A binder at this site has to cover exposed hydrophobic side chains while satisfying the polar groups beside them, since burying a polar group without a partner costs energy. The target is an RNA-binding S4 domain-containing protein from a Rikenellaceae bacterium, and the binder is a nanobody.

Target sequence: MNRPELQGLGLPERCTLPTESSDKEDDCVRVLRDELGGMAERKLLYTKLVNVLGITDSYARTKVARSISKGVILCNDNSIVTLP

Starting nanobody: QVQLQESGGGTVQPGGSLKLSCSAAPELMRRLNYMGWFRQAPGQEREFVAGINFRRGRTYYADSVKGRFTISRDNAMNAVYLQMNSVKAEDTAVYYCAAIRIVTYSGRRSIEDYWGQGTQVTVSS

Backbone model:
Amino acid sequence: MNRPELQGLGLPERCTLPTESSDKEDDCVRVLRDELGGMAERKLLYTKLVNVLGITDSYARTKVARSISKGVILCNDNSIVTLP
Amino acid sequence: QVQLQESGGGTVQPGGSLKLSCSAAPELMRRLNYMGWFRQAPGQEREFVAGINFRRGRTYYADSVKGRFTISRDNAMNAVYLQMNSVKAEDTAVYYCAAIRIVTYSGRRSIEDYWGQGTQVTVSS
């Protein structure tokens, strides 16, 4: 975005709207894999995200919901999460 | 048919050792992606203890048990073990074996989770 101050692409010059980077590994995937061995009760994943990432519980819940929606982690009716 | 069967719980003195077992039928064991141990003390939420990812062959431990507990797999016995050494009062809990099978049906993935009935470990001072 720093070719001096482009026009014509429909983006603000210094767009600060975060987009999840498609190149970056999902935080829930990484934490579930590396800290919990690939399986956990959903609530435990919240707690681990809070502790590992230093985020709020509310933000951890949002991250998990997004990761499930994207299909990068699986969740069943018993609130068990795992990696595909 | 038996899903997961835990054994080995009991009373142990602080600093002592205990070995827990979790077994499943061979046909189930061949399909599992993961097995692990969780525990729950009275008035507390269930917490992760140790796990083994069968696809990667890697083991994982909660910080509270690292260096004291070891999870291992015995393919001949269709079992996973939790060796508990240097036990402390805070290790007192019901220990649950858990497992995951990932099933693909019509291109969709779903999770089958399996849990044992729990085995009591009591560390008495």

Numbering is sequential along each chain, with no antibody scheme applied. The target presents greasy Met39, Leu74 and Ile80 on strands, with polar Asn76, Asn78 and Thr82 nearby and charged Arg33 on a helix. The nanobody meets them with its three CDR loops and part of its framework.

All structures and effects on binding described here come from computation, not experiment. Each design is compared with the parent sequence, the best one up to that point. Residues belong to the nanobody unless assigned to the target.

## Design 1: position 34

Tyr34→Lys is predicted to bind better. In CDR1, the tyrosine lies against target Gly37 and Met39. Lysine instead rests on target Gly38 and hydrogen-bonds to the target's Thr82 and Leu83 backbone. Its flexible reach to these polar partners plausibly outweighs the lost packing, including that of framework Trp115 on target Met39. This becomes the parent sequence.

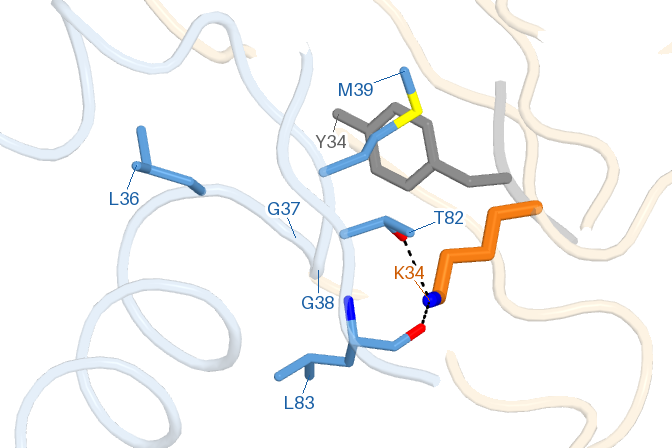
Tyr34→Lys near target Gly38, Met39, Thr82 and Leu83, with the old side chain gray, the new one orange and target residues blue. In every panel, a dashed line is a polar contact in that particular model; the text follows the consensus of the predictions, so the two can differ.

## Design 2: CDR2 and both ends of CDR3

With Tyr60→Leu/Ala98→Thr/Ala99→Asp/Asp113→Ser, predicted binding is much weaker. In CDR2, Leu60 keeps tyrosine's contact with target Gly37 but loses target Arg33. Asp113 hydrogen-bonds to target Asn76 and Asn78 and touches target Ile80, whereas serine holds only the first. Residues 98 and 99 lose their faint contact with target Met39, and the whole pose shifts, so no single replacement can be blamed.

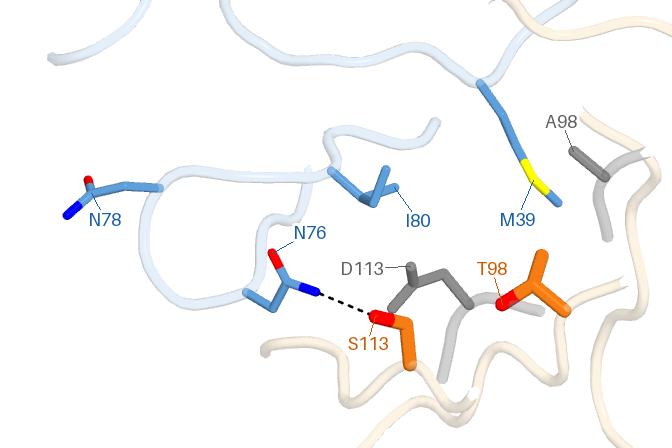
Asp113→Ser/Ala98→Thr beside target Met39, Asn76, Asn78 and Ile80.

## Design 3: along CDR3

Ala99→Met/Ile100→Leu/Ile111→Tyr/Asp113→Asn is expected to be a far weaker binder, and its pose is uncertain. In the parent sequence, Ile100 covers target Met39 and Thr82, while Ile111 lies across target Leu74, Cys75, Asn76 and Thr82. Both isoleucines are β-branched, which favors an extended backbone, so removing that branching while adding bulk may spoil the fit.

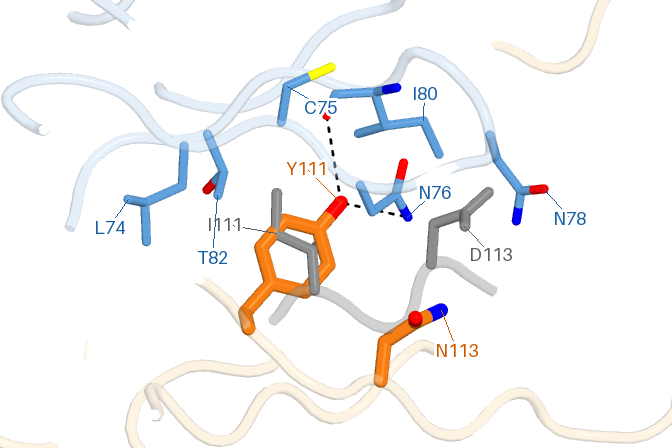
Ile111→Tyr/Asp113→Asn near target Leu74, Asn76, Asn78 and Thr82.

## Design 4: positions 55 and 100

Arg55→Gly/Ile100→Met is predicted to bind much worse, with no reliable placement on the target. Arg55 has no lasting target contact to lose. Flexible methionine may cover target Met39 and Thr82 less well than isoleucine, or glycine may loosen CDR2.

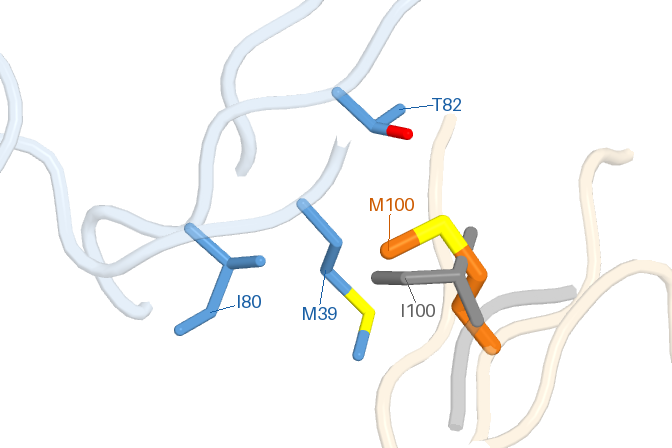
Ile100→Met beside target Met39, Ile80 and Thr82.

## Design 5: all three loops

Predicted binding is far weaker for Lys34→Tyr/Arg56→Gly/Gly57→Asp/Ile102→Val, which finds no convincing pose. Restoring tyrosine removes the lysine's hydrogen-bonding amine, and valine shortens a side chain that touches target Leu74, Thr82 and Pro84. Residues 56 and 57 make no steady target contact, though they could affect loop shape.

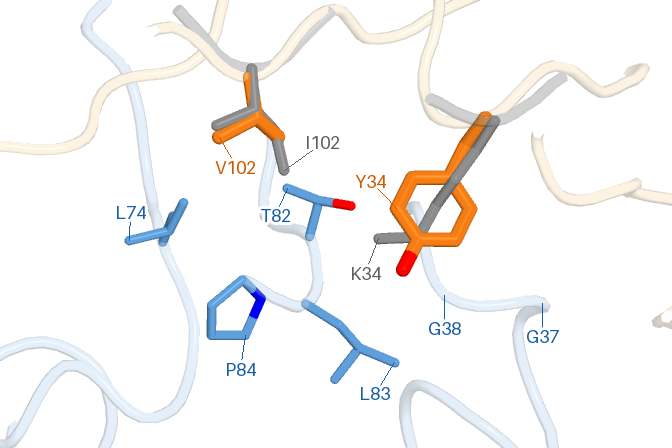
Lys34→Tyr/Ile102→Val near target Gly38, Leu74, Thr82 and Pro84.

## Design 6: positions 106 and 111

Ser106→Leu/Ile111→Val is expected to be a stronger binder. Valine retains isoleucine's packing on target Leu74, Asn76 and Thr82 and its backbone hydrogen bond to that asparagine. It gives up target Cys75, and Ile102 slips off target Thr82. Residue 106 stays clear of the interface. The contacts do not explain the gain, but they suggest that a smaller β-branched residue suffices at 111. Both replacements are carried forward.

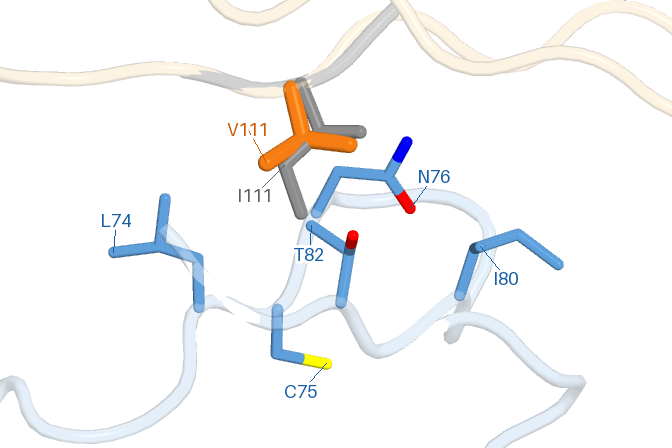
Ile111→Val beside target Leu74, Cys75, Asn76 and Thr82.

## Design 7: CDR3 backbone and bulk

Ala98→Gly/Ala99→Trp/Ile102→Val/Val111→Pro is predicted to bind far worse and cannot be placed with confidence. Glycine removes the methyl that touches target Met39, and tryptophan adds bulk next door. Proline has no backbone NH and resists strand geometry, so it may disrupt the backbone hydrogen bond from 111 to target Asn76.

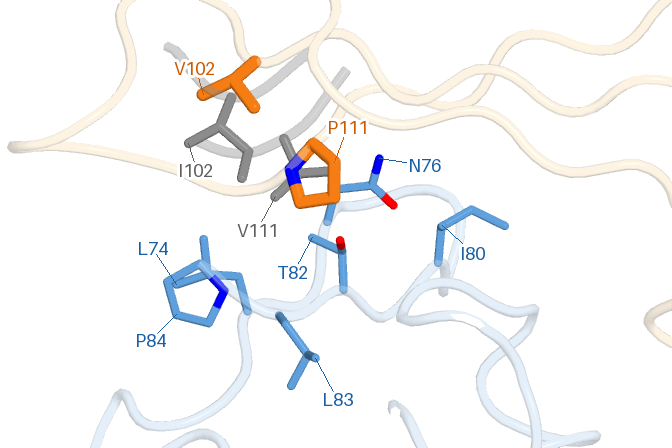
Val111→Pro/Ile102→Val, laid onto the parent's pose, near target Leu74, Asn76, Thr82 and Pro84.

## Design 8: charges around the interface

For Tyr60→Arg/Ala98→Thr/Arg109→Phe/Asp113→Asn, predicted binding is much weaker, although most contacts survive. Thr98 still touches target Met39, Phe109 still touches target Leu74, and Asn113 hydrogen-bonds to both target asparagines. However, Arg60 puts a positive charge beside target Arg33, Asn113 no longer packs on target Asn78, and Trp115 leaves target Ile80. Charge repulsion is one plausible contributor.

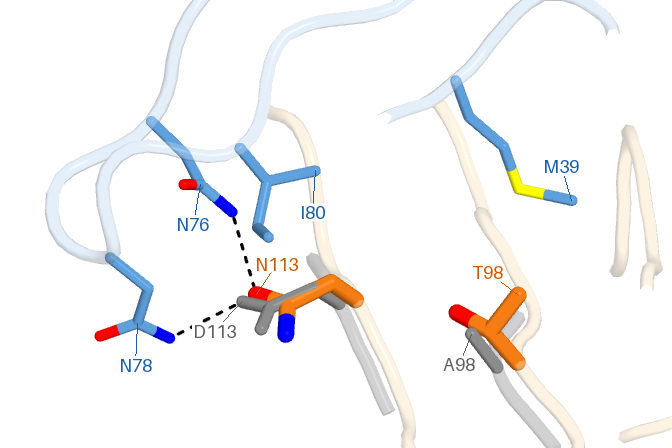
Asp113→Asn/Ala98→Thr near target Met39, Asn76, Asn78 and Ile80.

## Design 9: the acidic pair

Glu112→Asp/Asp113→Gln is expected to be a much weaker binder, with no dependable pose. Glu112 only grazes target Asn76, so suspicion falls more on 113, where longer, neutral glutamine may miss the hydrogen bonds that aspartate makes with target Asn76 and Asn78.

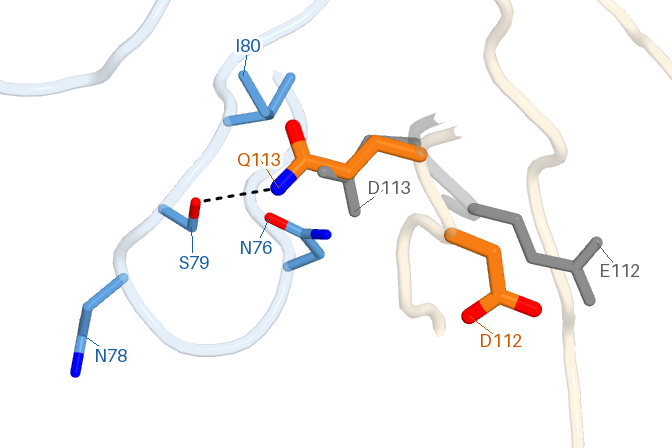
Asp113→Gln/Glu112→Asp beside target Asn76, Asn78 and Ile80.

## Design 10: position 102

Ile102→Leu is predicted to bind worse. Isoleucine spans target Leu74 and Pro84, while leucine touches only the proline. Because the two are isomers and nothing else is replaced, the position of the branch appears to matter for covering this hydrophobic patch.

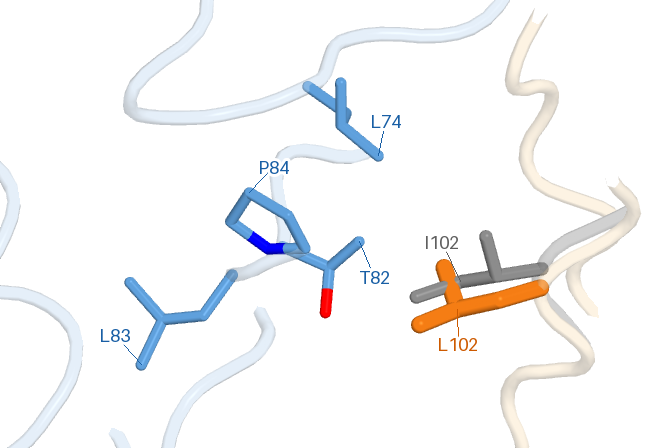
Ile102→Leu near target Leu74, Thr82 and Pro84.

## Design 11: position 100 and outlying residues

With Asn33→Ser/Phe54→Leu/Ile100→Val/Tyr105→Arg, predicted binding is stronger. Only residue 100 touches the target steadily: valine stays on target Met39 and lets go of target Thr82. Meanwhile Ile102 regains that threonine, and Trp115 picks up target Glu41. The smaller side chain may let its neighbors settle, though the other replacements could act indirectly. All four enter the parent sequence.

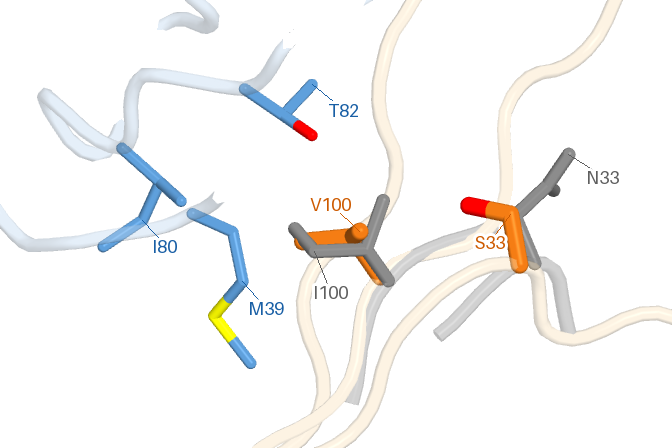
Ile100→Val/Asn33→Ser, shown with target Met39, Ile80 and Thr82.

## Design 12: polarity and size

Gly36→Asp/Tyr60→Trp/Ile102→Thr/Asp113→Ser is predicted to bind much worse, leaving the pose unresolved. Gly36 skims target Met39, an unpromising neighbor for a charge. Threonine brings a hydroxyl to the patch around target Leu74 and Pro84, and serine shortens the partner of the target's asparagines. Any of these, or the larger ring at 60, could contribute.

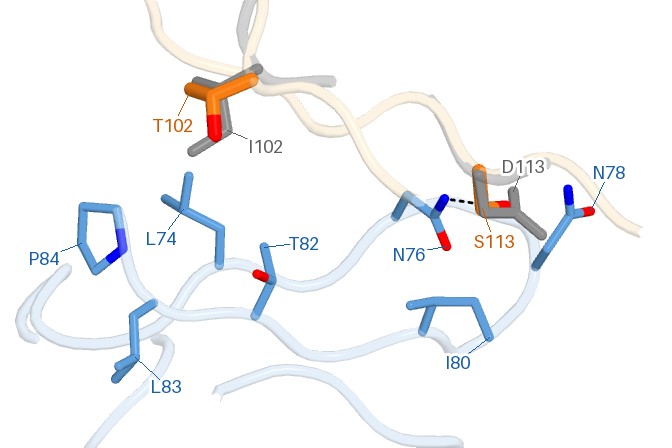
Asp113→Ser/Ile102→Thr near target Leu74, Asn76, Asn78 and Pro84.

## Design 13: positions 36, 58, 111 and 112

Gly36→Ile/Arg58→Lys/Val111→Thr/Glu112→Asn is expected to be a far weaker binder and yields no trustworthy pose. Residues 58 and 112 have little or no target contact in the parent sequence. Threonine matches valine's shape but is more polar, perhaps a poor match for target Leu74. As in the previous design, there may also be no room for a side chain at 36.

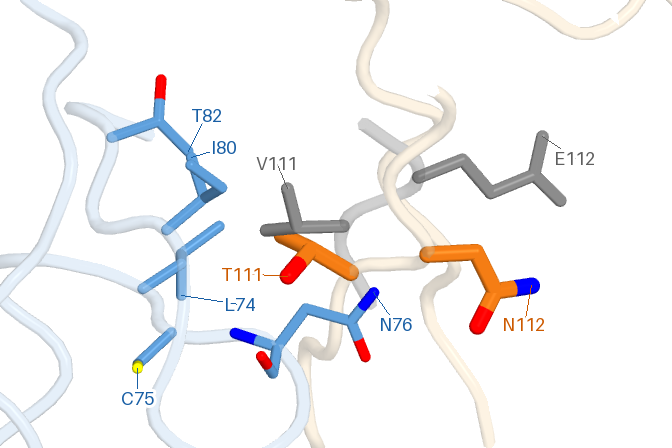
Val111→Thr/Glu112→Asn beside target Leu74, Asn76 and Thr82.

## Design 14: position 113

Asp113→Tyr alone makes predicted binding much weaker, and the nanobody loses its defined placement. A compact carboxylate can accept hydrogen bonds from the amides of target Asn76 and Asn78, which a bulky phenol probably cannot do from the same backbone position. Here the loss traces directly to 113.

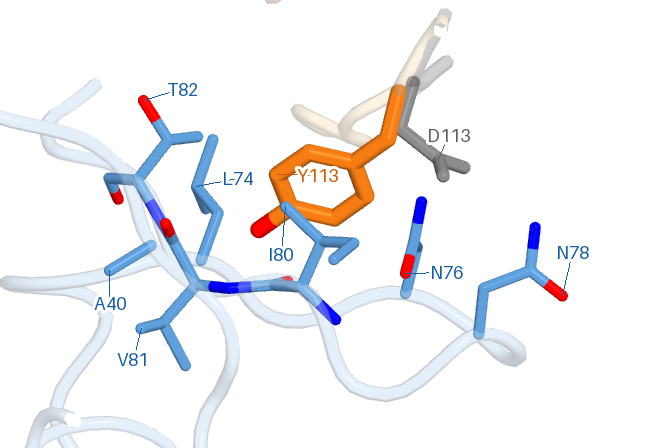
Asp113→Tyr, laid onto the parent's pose, near target Asn76, Asn78 and Ile80.

## Design 15: positions 35 and 98

Met35→Trp/Ala98→Tyr is predicted to bind far worse. Tyr98 keeps alanine's contact with target Met39, reaches target Ile80 and hydrogen-bonds to target Asn76, while Trp35 loses methionine's slight touch on target Met39. Other contacts rearrange: despite gaining partners, Lys34, Phe38 and Phe48 leave target Gly38, Leu44 and Glu35, respectively. The large rings may strain the fit or the nanobody's fold, outweighing the added contacts.

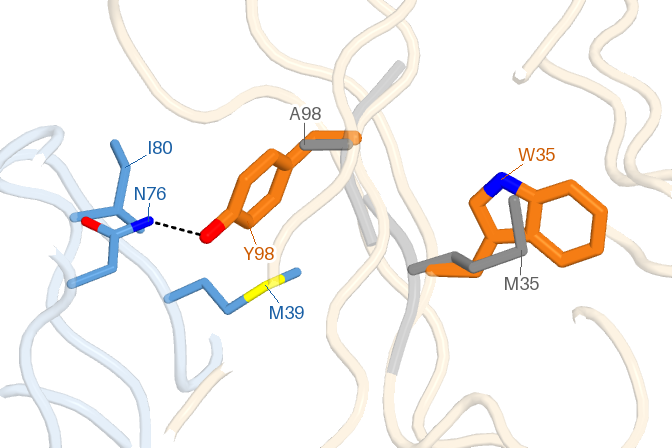
Ala98→Tyr/Met35→Trp near target Met39, Asn76 and Ile80, with the old binder laid onto the new pose.

## Design 16: positions 34, 58, 60 and 112

Lys34→Ile/Arg58→Glu/Tyr60→Phe/Glu112→Tyr leaves predicted binding about the same. Isoleucine packs on target Gly38 and Met39, as lysine now does, but lacks its hydrogen bond to the target's Leu83 backbone. Phe60 preserves tyrosine's contacts, residues 58 and 112 remain peripheral, and Val100 gains target Thr82. Neither the amine at 34 nor the hydroxyl at 60 seems essential, though opposing effects may cancel. The parent sequence is kept.

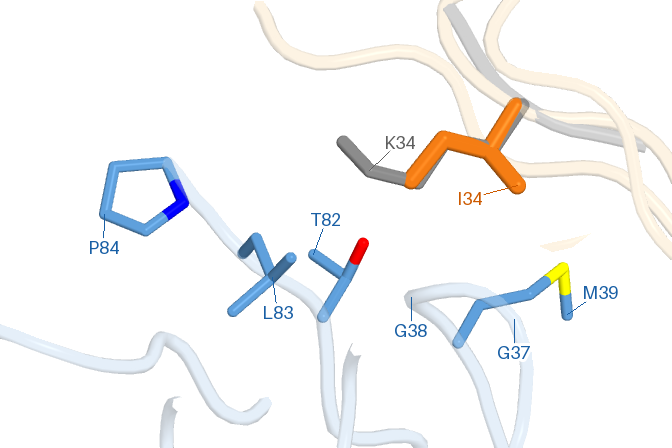
Lys34→Ile beside target Gly38, Met39 and Leu83.

## Design 17: position 60

Tyr60→Trp is expected to be a much weaker binder. Tryptophan keeps tyrosine's packing on target Arg33 and Gly37, adding target Asp34 and a hydrogen bond to the arginine's backbone. These local gains do not explain the outcome. Ala98 does lose target Met39, hinting that the larger ring disturbs the fit elsewhere.

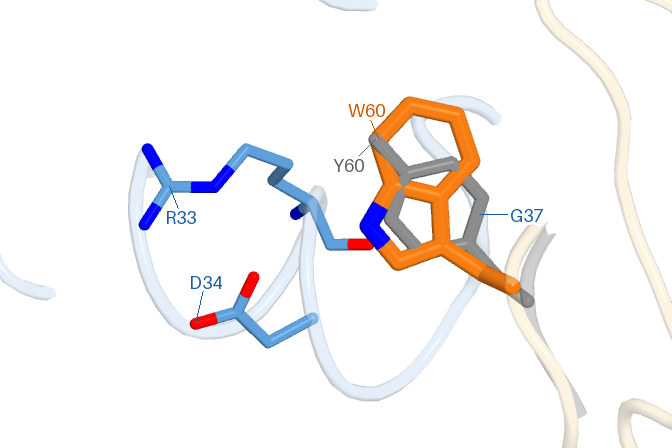
Tyr60→Trp near target Arg33, Asp34 and Gly37.

## Design 18: positions 35, 60, 99 and 113

Predicted binding is far weaker with Met35→Ile/Tyr60→Ser/Ala99→Val/Asp113→Glu, and no clear pose emerges. Serine removes the ring that lies on target Arg33 and Gly37. Glutamate preserves aspartate's charge but may overshoot the target's asparagines. Residues 35 and 99, which only brush target Met39, could matter through the nanobody's own packing.

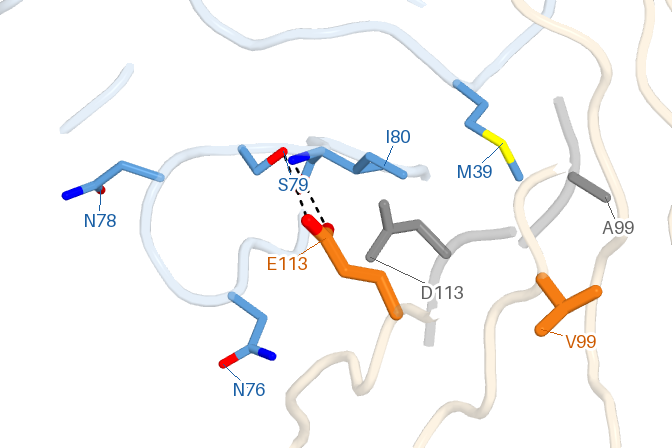
Asp113→Glu/Ala99→Val near target Met39, Asn76 and Asn78.

## Design 19: positions 99 and 112

Ala99→Gly/Glu112→Gly is predicted to bind much worse, without a settled pose. The original residues make only glancing contact with target Met39 and Asn76, too little to explain the loss. Two glycines may leave CDR3 too flexible to present its neighboring side chains.

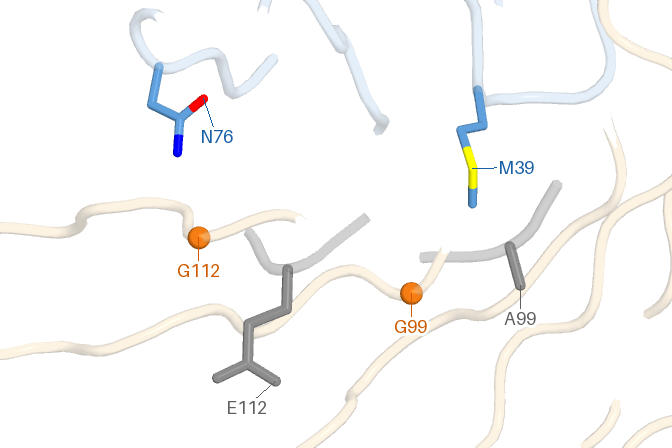
Ala99→Gly/Glu112→Gly beside target Met39 and Asn76.

## The resulting nanobody

Design 11 is the best overall. It carries Asn33→Ser/Tyr34→Lys/Phe54→Leu/Ile100→Val/Tyr105→Arg/Ser106→Leu/Ile111→Val and is predicted to bind far better than the starting nanobody, with a confidently modelled interface.

Final sequence: QVQLQESGGGTVQPGGSLKLSCSAAPELMRRLSKMGWFRQAPGQEREFVAGINLRRGRTYYADSVKGRFTISRDNAMNAVYLQMNSVKAEDTAVYYCAAVRIVTRLGRRSVEDYWGQGTQVTVSS

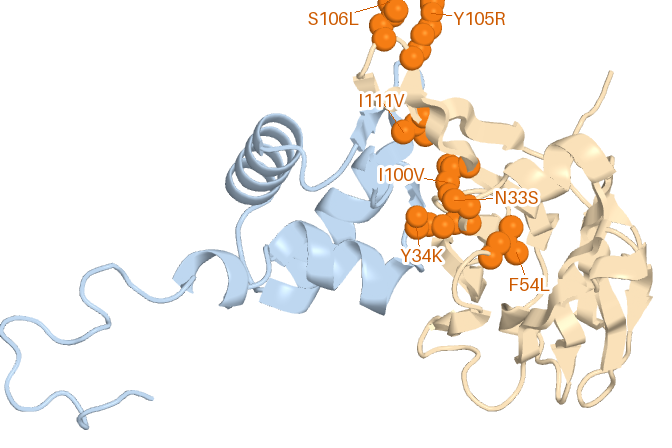
The final complex, with the target pale blue, the nanobody pale orange and side chains that differ from the start as orange spheres.

## What this target wants

The predictions favor compact hydrophobic side chains along CDR3: Ala98 and Val100 on target Met39, Ile102 across target Leu74, Thr82 and Pro84, and Val111 beside target Leu74 with its backbone bonded to target Asn76. They favor aspartate at 113, facing target Asn76 and Asn78. Every design that replaces it is predicted to bind much worse, although only tyrosine is tried alone.

Position 34 does better with lysine than tyrosine, and isoleucine appears tolerable. Position 60 suits tyrosine, or probably phenylalanine, against target Arg33 and Gly37. The framework, which is never varied, completes the interface: Phe38, Phe48 and Trp115 cover hydrophobic target residues including Leu36, Met39, Leu44 and Ile80, and Arg46 forms a salt bridge with target Glu41.

The predictions most directly disfavor tryptophan at 60, leucine at 102 and tyrosine at 113. Combined replacements also argue, less firmly, against changing Gly36 or Ala99, enlarging Ala98, putting polar residues at 102 or 111, and placing a positive charge beside target Arg33. Throughout, they favor preserving the overall fit over adding contacts with larger side chains.